# An antibody Fv against a Paracoccus head-tail adaptor protein

Target, the head-tail adaptor protein (possibly a single domain of it): MSEDHLRSGRRRDTVVFQSPVESRDRDGKLVQGWEDQFTVSAHVKPLRGSEAVMQARVSARAPAILSVRLSAQTLRIMADWRAVVEGRIFDLKELPRRTNRPRFLEMLVEAGG

Starting Fv: VH: EVQLVQSGAEVKKPGESLRISCKGSGYSFTDYYITWVRQMPGKGLEWMGRIYPGNGKTNYSPSFQGHVTISADKSISTAYLQWSSLKASDTAMYYCARDRDPDLFDFDYWGQGTLVTVSS VL: DIQMTQSPSSLSASVGDRVTITCRASQSVYRLLNWYQQKPGKAPKLLIYAADSLQSGVPSRFSGSGSGTDFTLTISSLQPEDFATYYCQQTADQKSITFGQGTKVEIK

Structure prediction before any mutation:
Amino acid sequence: MSEDHLRSGRRRDTVVFQSPVESRDRDGKLVQGWEDQFTVSAHVKPLRGSEAVMQARVSARAPAILSVRLSAQTLRIMADWRAVVEGRIFDLKELPRRTNRPRFLEMLVEAGG
Amino acid sequence: EVQLVQSGAEVKKPGESLRISCKGSGYSFTDYYITWVRQMPGKGLEWMGRIYPGNGKTNYSPSFQGHVTISADKSISTAYLQWSSLKASDTAMYYCARDRDPDLFDFDYWGQGTLVTVSS
Amino acid sequence: DIQMTQSPSSLSASVGDRVTITCRASQSVYRLLNWYQQKPGKAPKLLIYAADSLQSGVPSRFSGSGSGTDFTLTISSLQPEDFATYYCQQTADQKSITFGQGTKVEIK
């Protein structure tokens, strides 16, 4: 039994990773923005859970696993960053972690976050 | 199989020039950066700079820019570290290392070191 | 430059002990951090790259963790051959690669 086969992994997307930046408006209130850091190829694997997702339709959340190659760029990704895939925003839900595939990182993300 | 063999220890006087060498074998020499690291007596490690022998591109630490020259002769798989005028403060152990990933600076193979002693 | 500060500067431990060495960066280095072991009279040896990735041929009792500014090297069960000085290395500032000052591990 092999659970590491990623059949949907044939699709590769261009992903822009963004880091948070903070500033203050004229009233002194913290305002959060985003700064583009780099663009890489990634594999996007939508997570199964269709029954739970259909029942929790209120959130319209779309959980997925992003896979990227381990590099100096992708090692900069922190848990408070976000990813942009074809204009759609995904919040990172974890620090990217190693996998059983050499030189790859994976991270749980959710759209609409 | 991968080996980096450095030239032998040197005893020099201030003001003299010196070139030490690092010969790589067991891998494609031109496909990896060679890094130089200084270790002063009883001290830690200091990155000095590196060279990509395939095209001769160098990068220097700001602390060593202008003080040493890093070069390579790819025809004999050898990298060099050179001073035009040694100072007593150059007394140290000097290591070369293979830079496995040019973006991660993870040095996976090291030479045995070359002790350079500069004294009057 | 990014300053890397290791703690402790030295320690003594018995064979079998769990040993923890920390490395703190003066600013975020993300996970661009490597660990090296240097035995007396020898060149350094790469142990861990990318904060937590074990180099080939390194025993599994060694592990790395951390991100941002705080990193840890752990030896789960200290062996006699682990008597050495350990260095962290940040590679986030590629113009000025810097090492920590080292942590000397001595066997009691």
């Amino acid at each position: 039994m092999s659970e590491d086969h990623l059949r949907s992994g044939r699709r590769r997307d261009t992903v822009v990773f963004q880091s948070p930046v903070e500033s203050r408006d004229r009233d002194g209130k913290l305002v959060q923005g985003w700064e583009d850091q780099f663009t890489v190829s990634a594999h996007v694997k939508p997570l199964r859970g269709s029954e739970a997702v259909m029942q929790a339709r209120v959130s319209a959340r779309a959980p997925a696993i992003l896979s990227v190659r381990l590099s100096a760029q992708t090692l900069r990704i922190m848990a408070d960053w976000r990813a942009v895939v074809e204009g759609r925003i995904f919040d990172l839900k974890e620090l990217p972690r190693r996998t059983n595939r050499p030189r790859f990182l994976e991270m749980l993300v959710e759209a609409g976050g | 199989e991968v080996q980096l063999v450095q030239s032998g220890a040197e005893v020099k006087k201030p003001g003299e020039s010196l070139r030490i060498s690092c010969k790589g074998s067991g891998y494609s020499f031109t496909d990896y950066y060679i890094t130089w690291v200084r270790q002063m007596p009883g001290k830690g490690l200091e990155w000095m700079g590196r060279i990509y022998p395939g095209n001769g591109k160098t990068n220097y630490s700001p602390s060593f820019q202008g003080h040493v020259t890093i070069s390579a002769d790819k025809s004999i798989s050898t990298a060099y570290l050179q001073w035009s005028s040694l100072k007593a403060s150059d007394t140290a152990m000097y290591y070369c290392a293979r830079d496995r990933d040019p973006d991660l600076f993870d040095f996976d193979y090291w030479g045995q070191g070359t002790l350079v002693t500069v004294s009057s | 430059d990014i300053q890397m500060t290791q703690s402790p500067s030295s320690l003594s431990a018995s064979v079998g002990d769990r040993v923890t060495i920390t490395c703190r960066a003066s600013q975020s280095v993300y996970r661009l951090l490597n660990w090296y072991q240097q035995k007396p009279g020898k060149a350094p040896k790469l142990l861990i790259y990318a904060a937590d990735s074990l180099q080939s041929g390194v025993p599994s009792r060694f592990s790395g963790s951390g991100s941002g500014t705080d990193f840890t090297l752990t030896i789960s069960s200290l062996q006699p051959e682990d008597f050495a000085t350990y260095y962290c290395q940040q590679t986030a500032d590629q113009k000025s690669i810097t090492f920590g000052q080292g942590t000397k591990v001595e066997i009691k």

The site combines a small nonpolar patch (L70, A72 and the helical L75) with nearby arginines, including R76, R98 and R103. Initially, the light chain and the tip of CDR-H3 cover the patch. Antibody residues carry the prefix H: or L: and are numbered sequentially along each chain; target residues have no prefix. All structures and effects described here are computed predictions, and no binding has been measured.

## CDR-H1 and CDR-L1

The first candidate combines H:T30A, at a position with no stable target contact, and L:Y30W, where tyrosine rests against R76 and M78. The modelled interaction gets stronger, and this becomes the running best. Tryptophan keeps both partners, while the alanine makes no lasting contact. The broader ring may cover them better, but neither replacement is tested alone here.

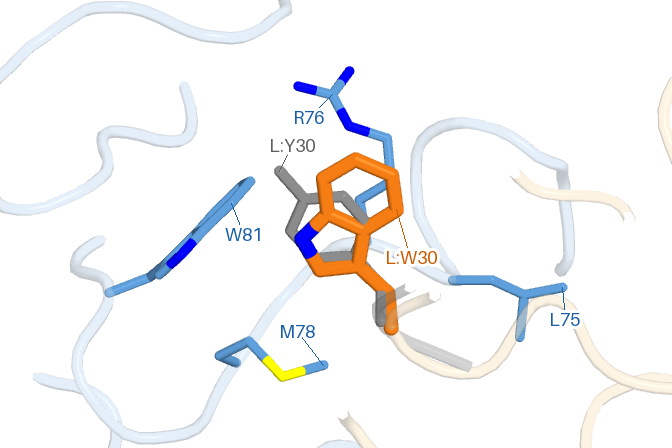
L:Y30W near L75, R76, M78 and W81, with the old side chain gray, the new one orange and target residues blue. Dashes in these pictures mark polar contacts in a single prediction; the description keeps to bonds found in a majority of the models.

## The charged residues of CDR-L2 and CDR-H3

L:D52S replaces an aspartate that only grazes R98. By the model, this candidate is less likely to bind, and it is set aside. Serine is just as peripheral, so contacts do not explain the result; a longer-range attraction to the arginine may be lost.

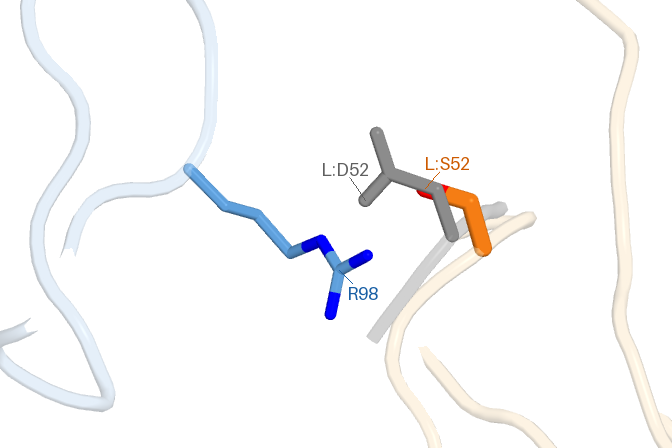
L:D52S beside R98.

H:D101G removes a side chain that forms a salt bridge with R103. The modelled interaction weakens, so the aspartate stays. Glycine has no stable partner, and new contacts elsewhere (H:L104 with S71, L:S53 with R98) apparently fail to offset the lost charge pair.

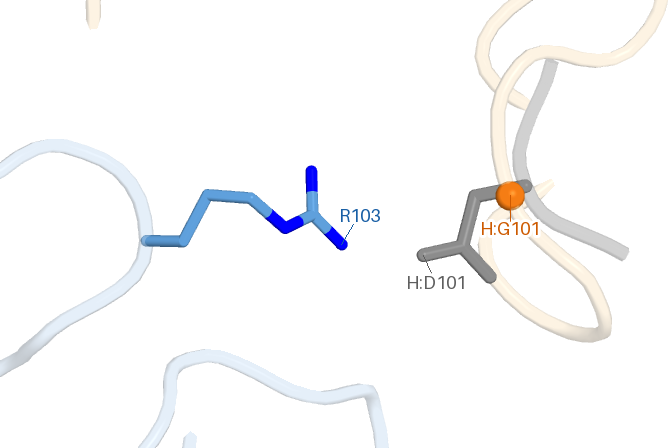
H:D101G beside R103.

## CDR-L1 and the nonpolar patch

L:R31V replaces an arginine that lies against L75 and L95 and hydrogen-bonds to the backbones of L75 and P96. The candidate is more likely to bind, by the model, and becomes the running best.

The pose shifts, placing valine against L70 and R98. H:D101 gains a salt bridge with R69, H:R100 meets R103, and H:D103 moves from A72 to S71, while H:L104 leaves A72 and L:W30 leaves M78. A compact, uncharged side chain plausibly lets the Fv settle closer to this arginine-rich surface.

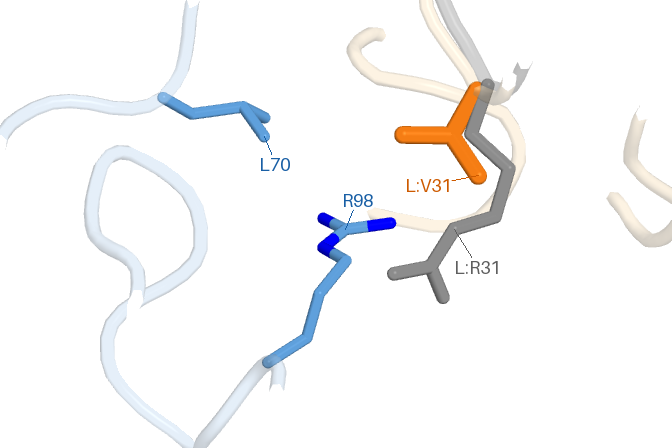
L:R31V with L70 and R98, the previous binder superposed on the new pose.

L:W30Y restores tyrosine where tryptophan now touches A72, L75 and R76. The modelled interaction is essentially unchanged, and the running best keeps tryptophan. Tyrosine contacts only L75, suggesting that the larger ring's extra reach matters little in this pose.

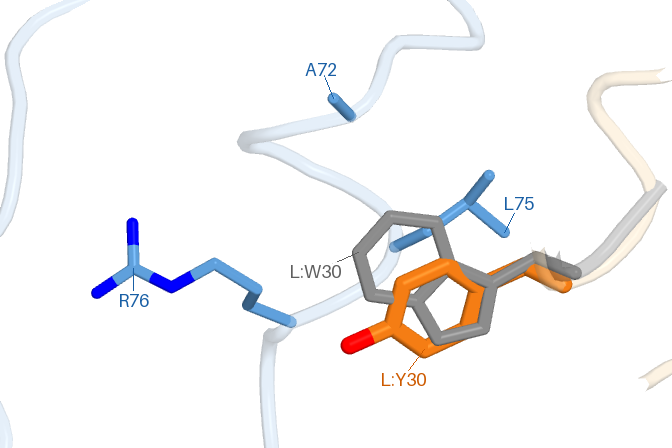
L:W30Y near A72, L75 and R76.

The next candidate pairs L:L32V, at a leucine lying against A72 and L75, with L:A92G, at a CDR-L3 alanine that brushes A72. The model finds it far less likely to bind, and both replacements are dropped. No reliable pose emerges. Shrinking both side chains may leave the patch poorly covered, though their effects cannot be separated.

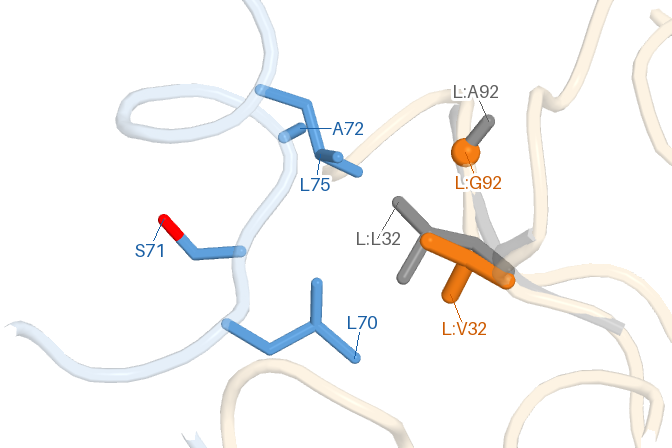
L:L32V and L:A92G overlaid on the earlier pose, near L70, S71, A72 and L75.

## Around R98, P102 and R103

L:D52Y replaces an aspartate that, since the pose shifted, forms a salt bridge with R98. The modelled interaction becomes much weaker, and the running best stands. The Fv cannot be placed with confidence, probably because tyrosine removes the charge, with its bulk a possible further cost.

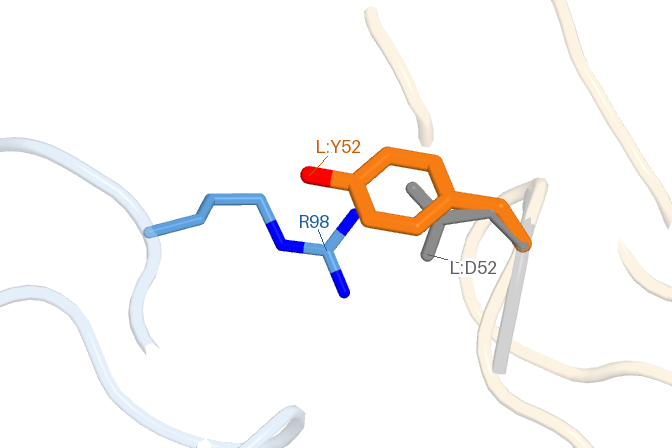
L:D52Y overlaid on the earlier pose, beside R98.

H:D106E lengthens an acidic side chain paired with R103. This makes binding less likely, by the model, and is not retained. The salt bridge survives and L:L32 even gains contact with L70, so the contacts offer no clear explanation. The extra methylene may make the pairing less well positioned.

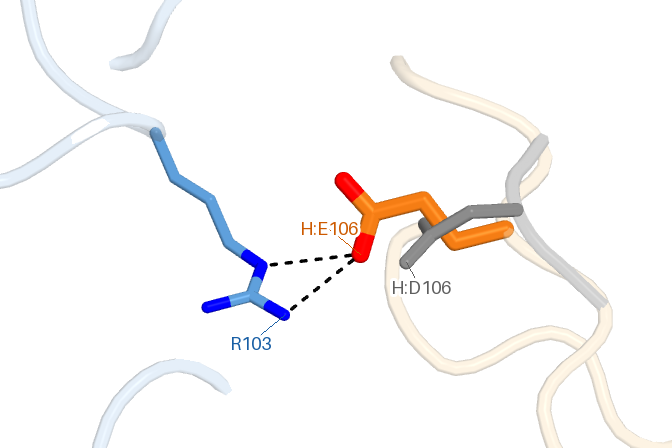
H:D106E beside R103, the previous binder superposed on the new pose.

L:S53V replaces a serine that sits against P102. A stronger modelled interaction follows, making this the running best. Valine keeps the same partner, and its branched hydrocarbon probably suits the proline ring better than a hydroxyl does.

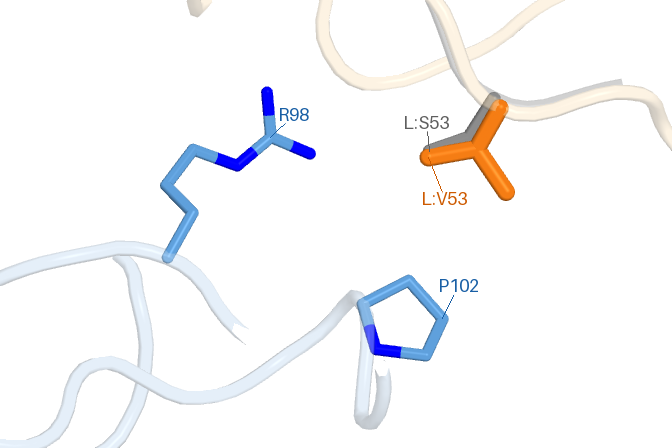
L:S53V near R98 and P102.

L:D52Q puts a neutral amide in place of the aspartate paired with R98. The candidate is much less likely to bind, by the model, and is discarded. Its pose is uncertain. Serine, tyrosine and glutamine differ widely in size yet all fare worse than aspartate, pointing to negative charge as the useful property.

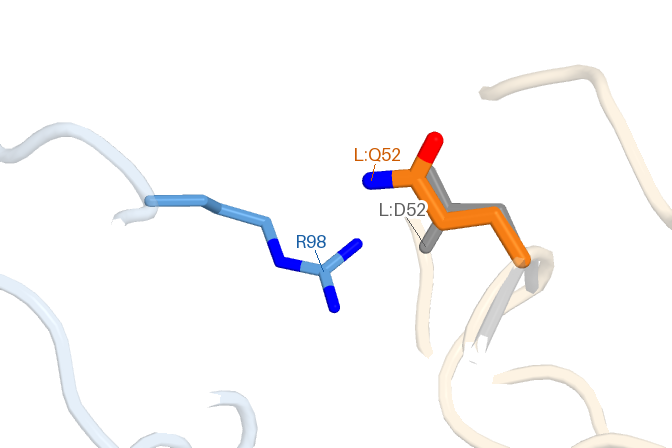
L:D52Q overlaid on the earlier pose, beside R98.

## CDR-H3 and the neighbouring light-chain contacts

H:D103S and L:A50D are introduced together. The original aspartate touches S71, and the alanine makes a backbone hydrogen bond to R98. The modelled interaction weakens sharply, and neither is kept. With no dependable pose, the cause is unresolved: a carboxylate may crowd the close approach at L:50, or serine may substitute poorly at H:103.

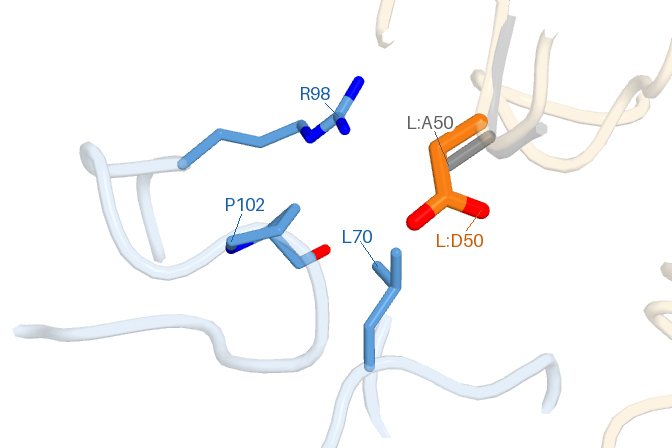
L:A50D overlaid on the earlier pose, near L70, R98 and P102.

Another candidate combines H:D101N with H:D106E. H:D101 bridges R69 and R103, while H:D106 pairs with R103. Binding becomes far less likely, by the model, so both aspartates remain. No pose is well supported. H:D106E alone was less damaging on an earlier background, which suggests that neutralizing H:101 adds to the loss.

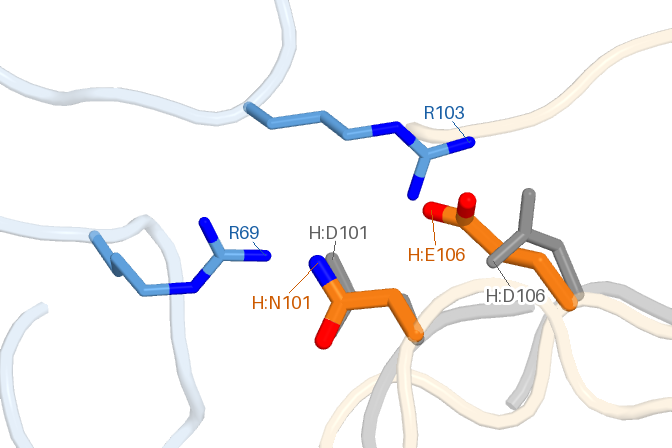
H:D101N and H:D106E overlaid on the earlier pose, near R69 and R103.

L:L32R introduces a long, charged side chain where leucine covers A72 and L75. The result is a far weaker modelled interaction, and leucine is retained. The model settles on no convincing arrangement. Arginine would likely bury positive charge against the nonpolar patch, in a site already rich in arginines.

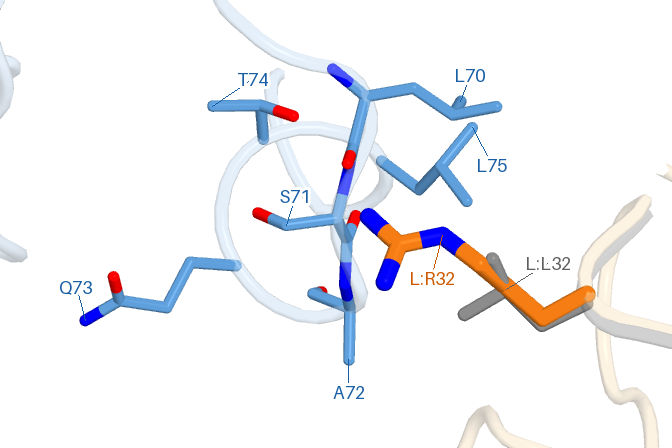
L:L32R overlaid on the earlier pose, near target residues L70 through L75.

H:D103Q replaces the aspartate touching S71 with a longer, neutral residue. By the model, the candidate is much less likely to bind, and the running best is unchanged. The pose shifts, glutamine lies against L105, and H:D101 loses its salt bridge with R69. The short acidic side chain may help hold CDR-H3 in register, although size and charge are not distinguished.

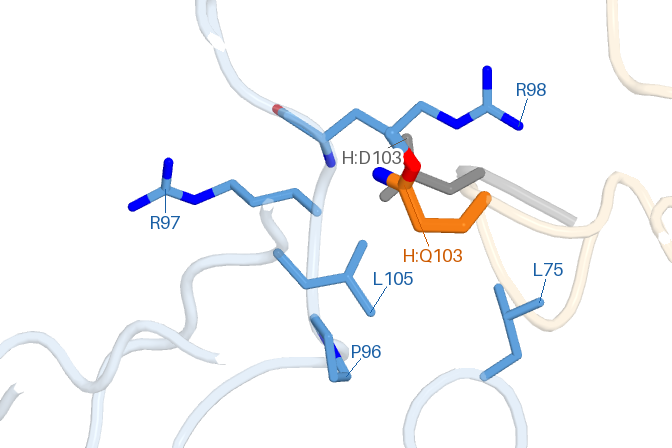
H:D103Q near L75, P96, R97, R98 and L105, the previous binder superposed on the new pose.

## The complete interface

The best design overall carries H:T30A, L:Y30W, L:R31V and L:S53V. Its modelled interaction is far stronger than that of the starting Fv, and its interface is predicted with confidence.

Final Fv: VH: EVQLVQSGAEVKKPGESLRISCKGSGYSFADYYITWVRQMPGKGLEWMGRIYPGNGKTNYSPSFQGHVTISADKSISTAYLQWSSLKASDTAMYYCARDRDPDLFDFDYWGQGTLVTVSS VL: DIQMTQSPSSLSASVGDRVTITCRASQSVWVLLNWYQQKPGKAPKLLIYAADVLQSGVPSRFSGSGSGTDFTLTISSLQPEDFATYYCQQTADQKSITFGQGTKVEIK

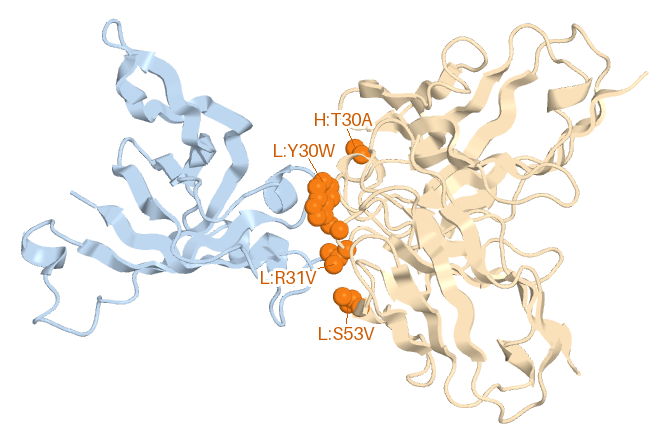
The final complex, with the target pale blue, the binder pale orange and the replaced side chains as orange spheres.

The predictions favor a binder that covers the nonpolar patch and meets the surrounding arginines with short acidic side chains. Aspartates are preferred at H:101 (R69 and R103), H:106 (R103) and L:52 (R98), and also at H:103 beside S71. Nonpolar contact comes from leucine at L:32 against A72 and L75, valine at L:31 against L70 and R98, and valine at L:53 against P102. Either tryptophan or tyrosine serves at L:30. H:L104 and the framework residue L:Y49 also contact the target, but are not varied.

The model disfavors arginine at L:31 or L:32, neutralizing the interface aspartates, and even lengthening H:D106 to glutamate. Shrinking L:L32 and L:A92, or adding charge at L:A50, also looks risky, although that evidence comes only from paired replacements.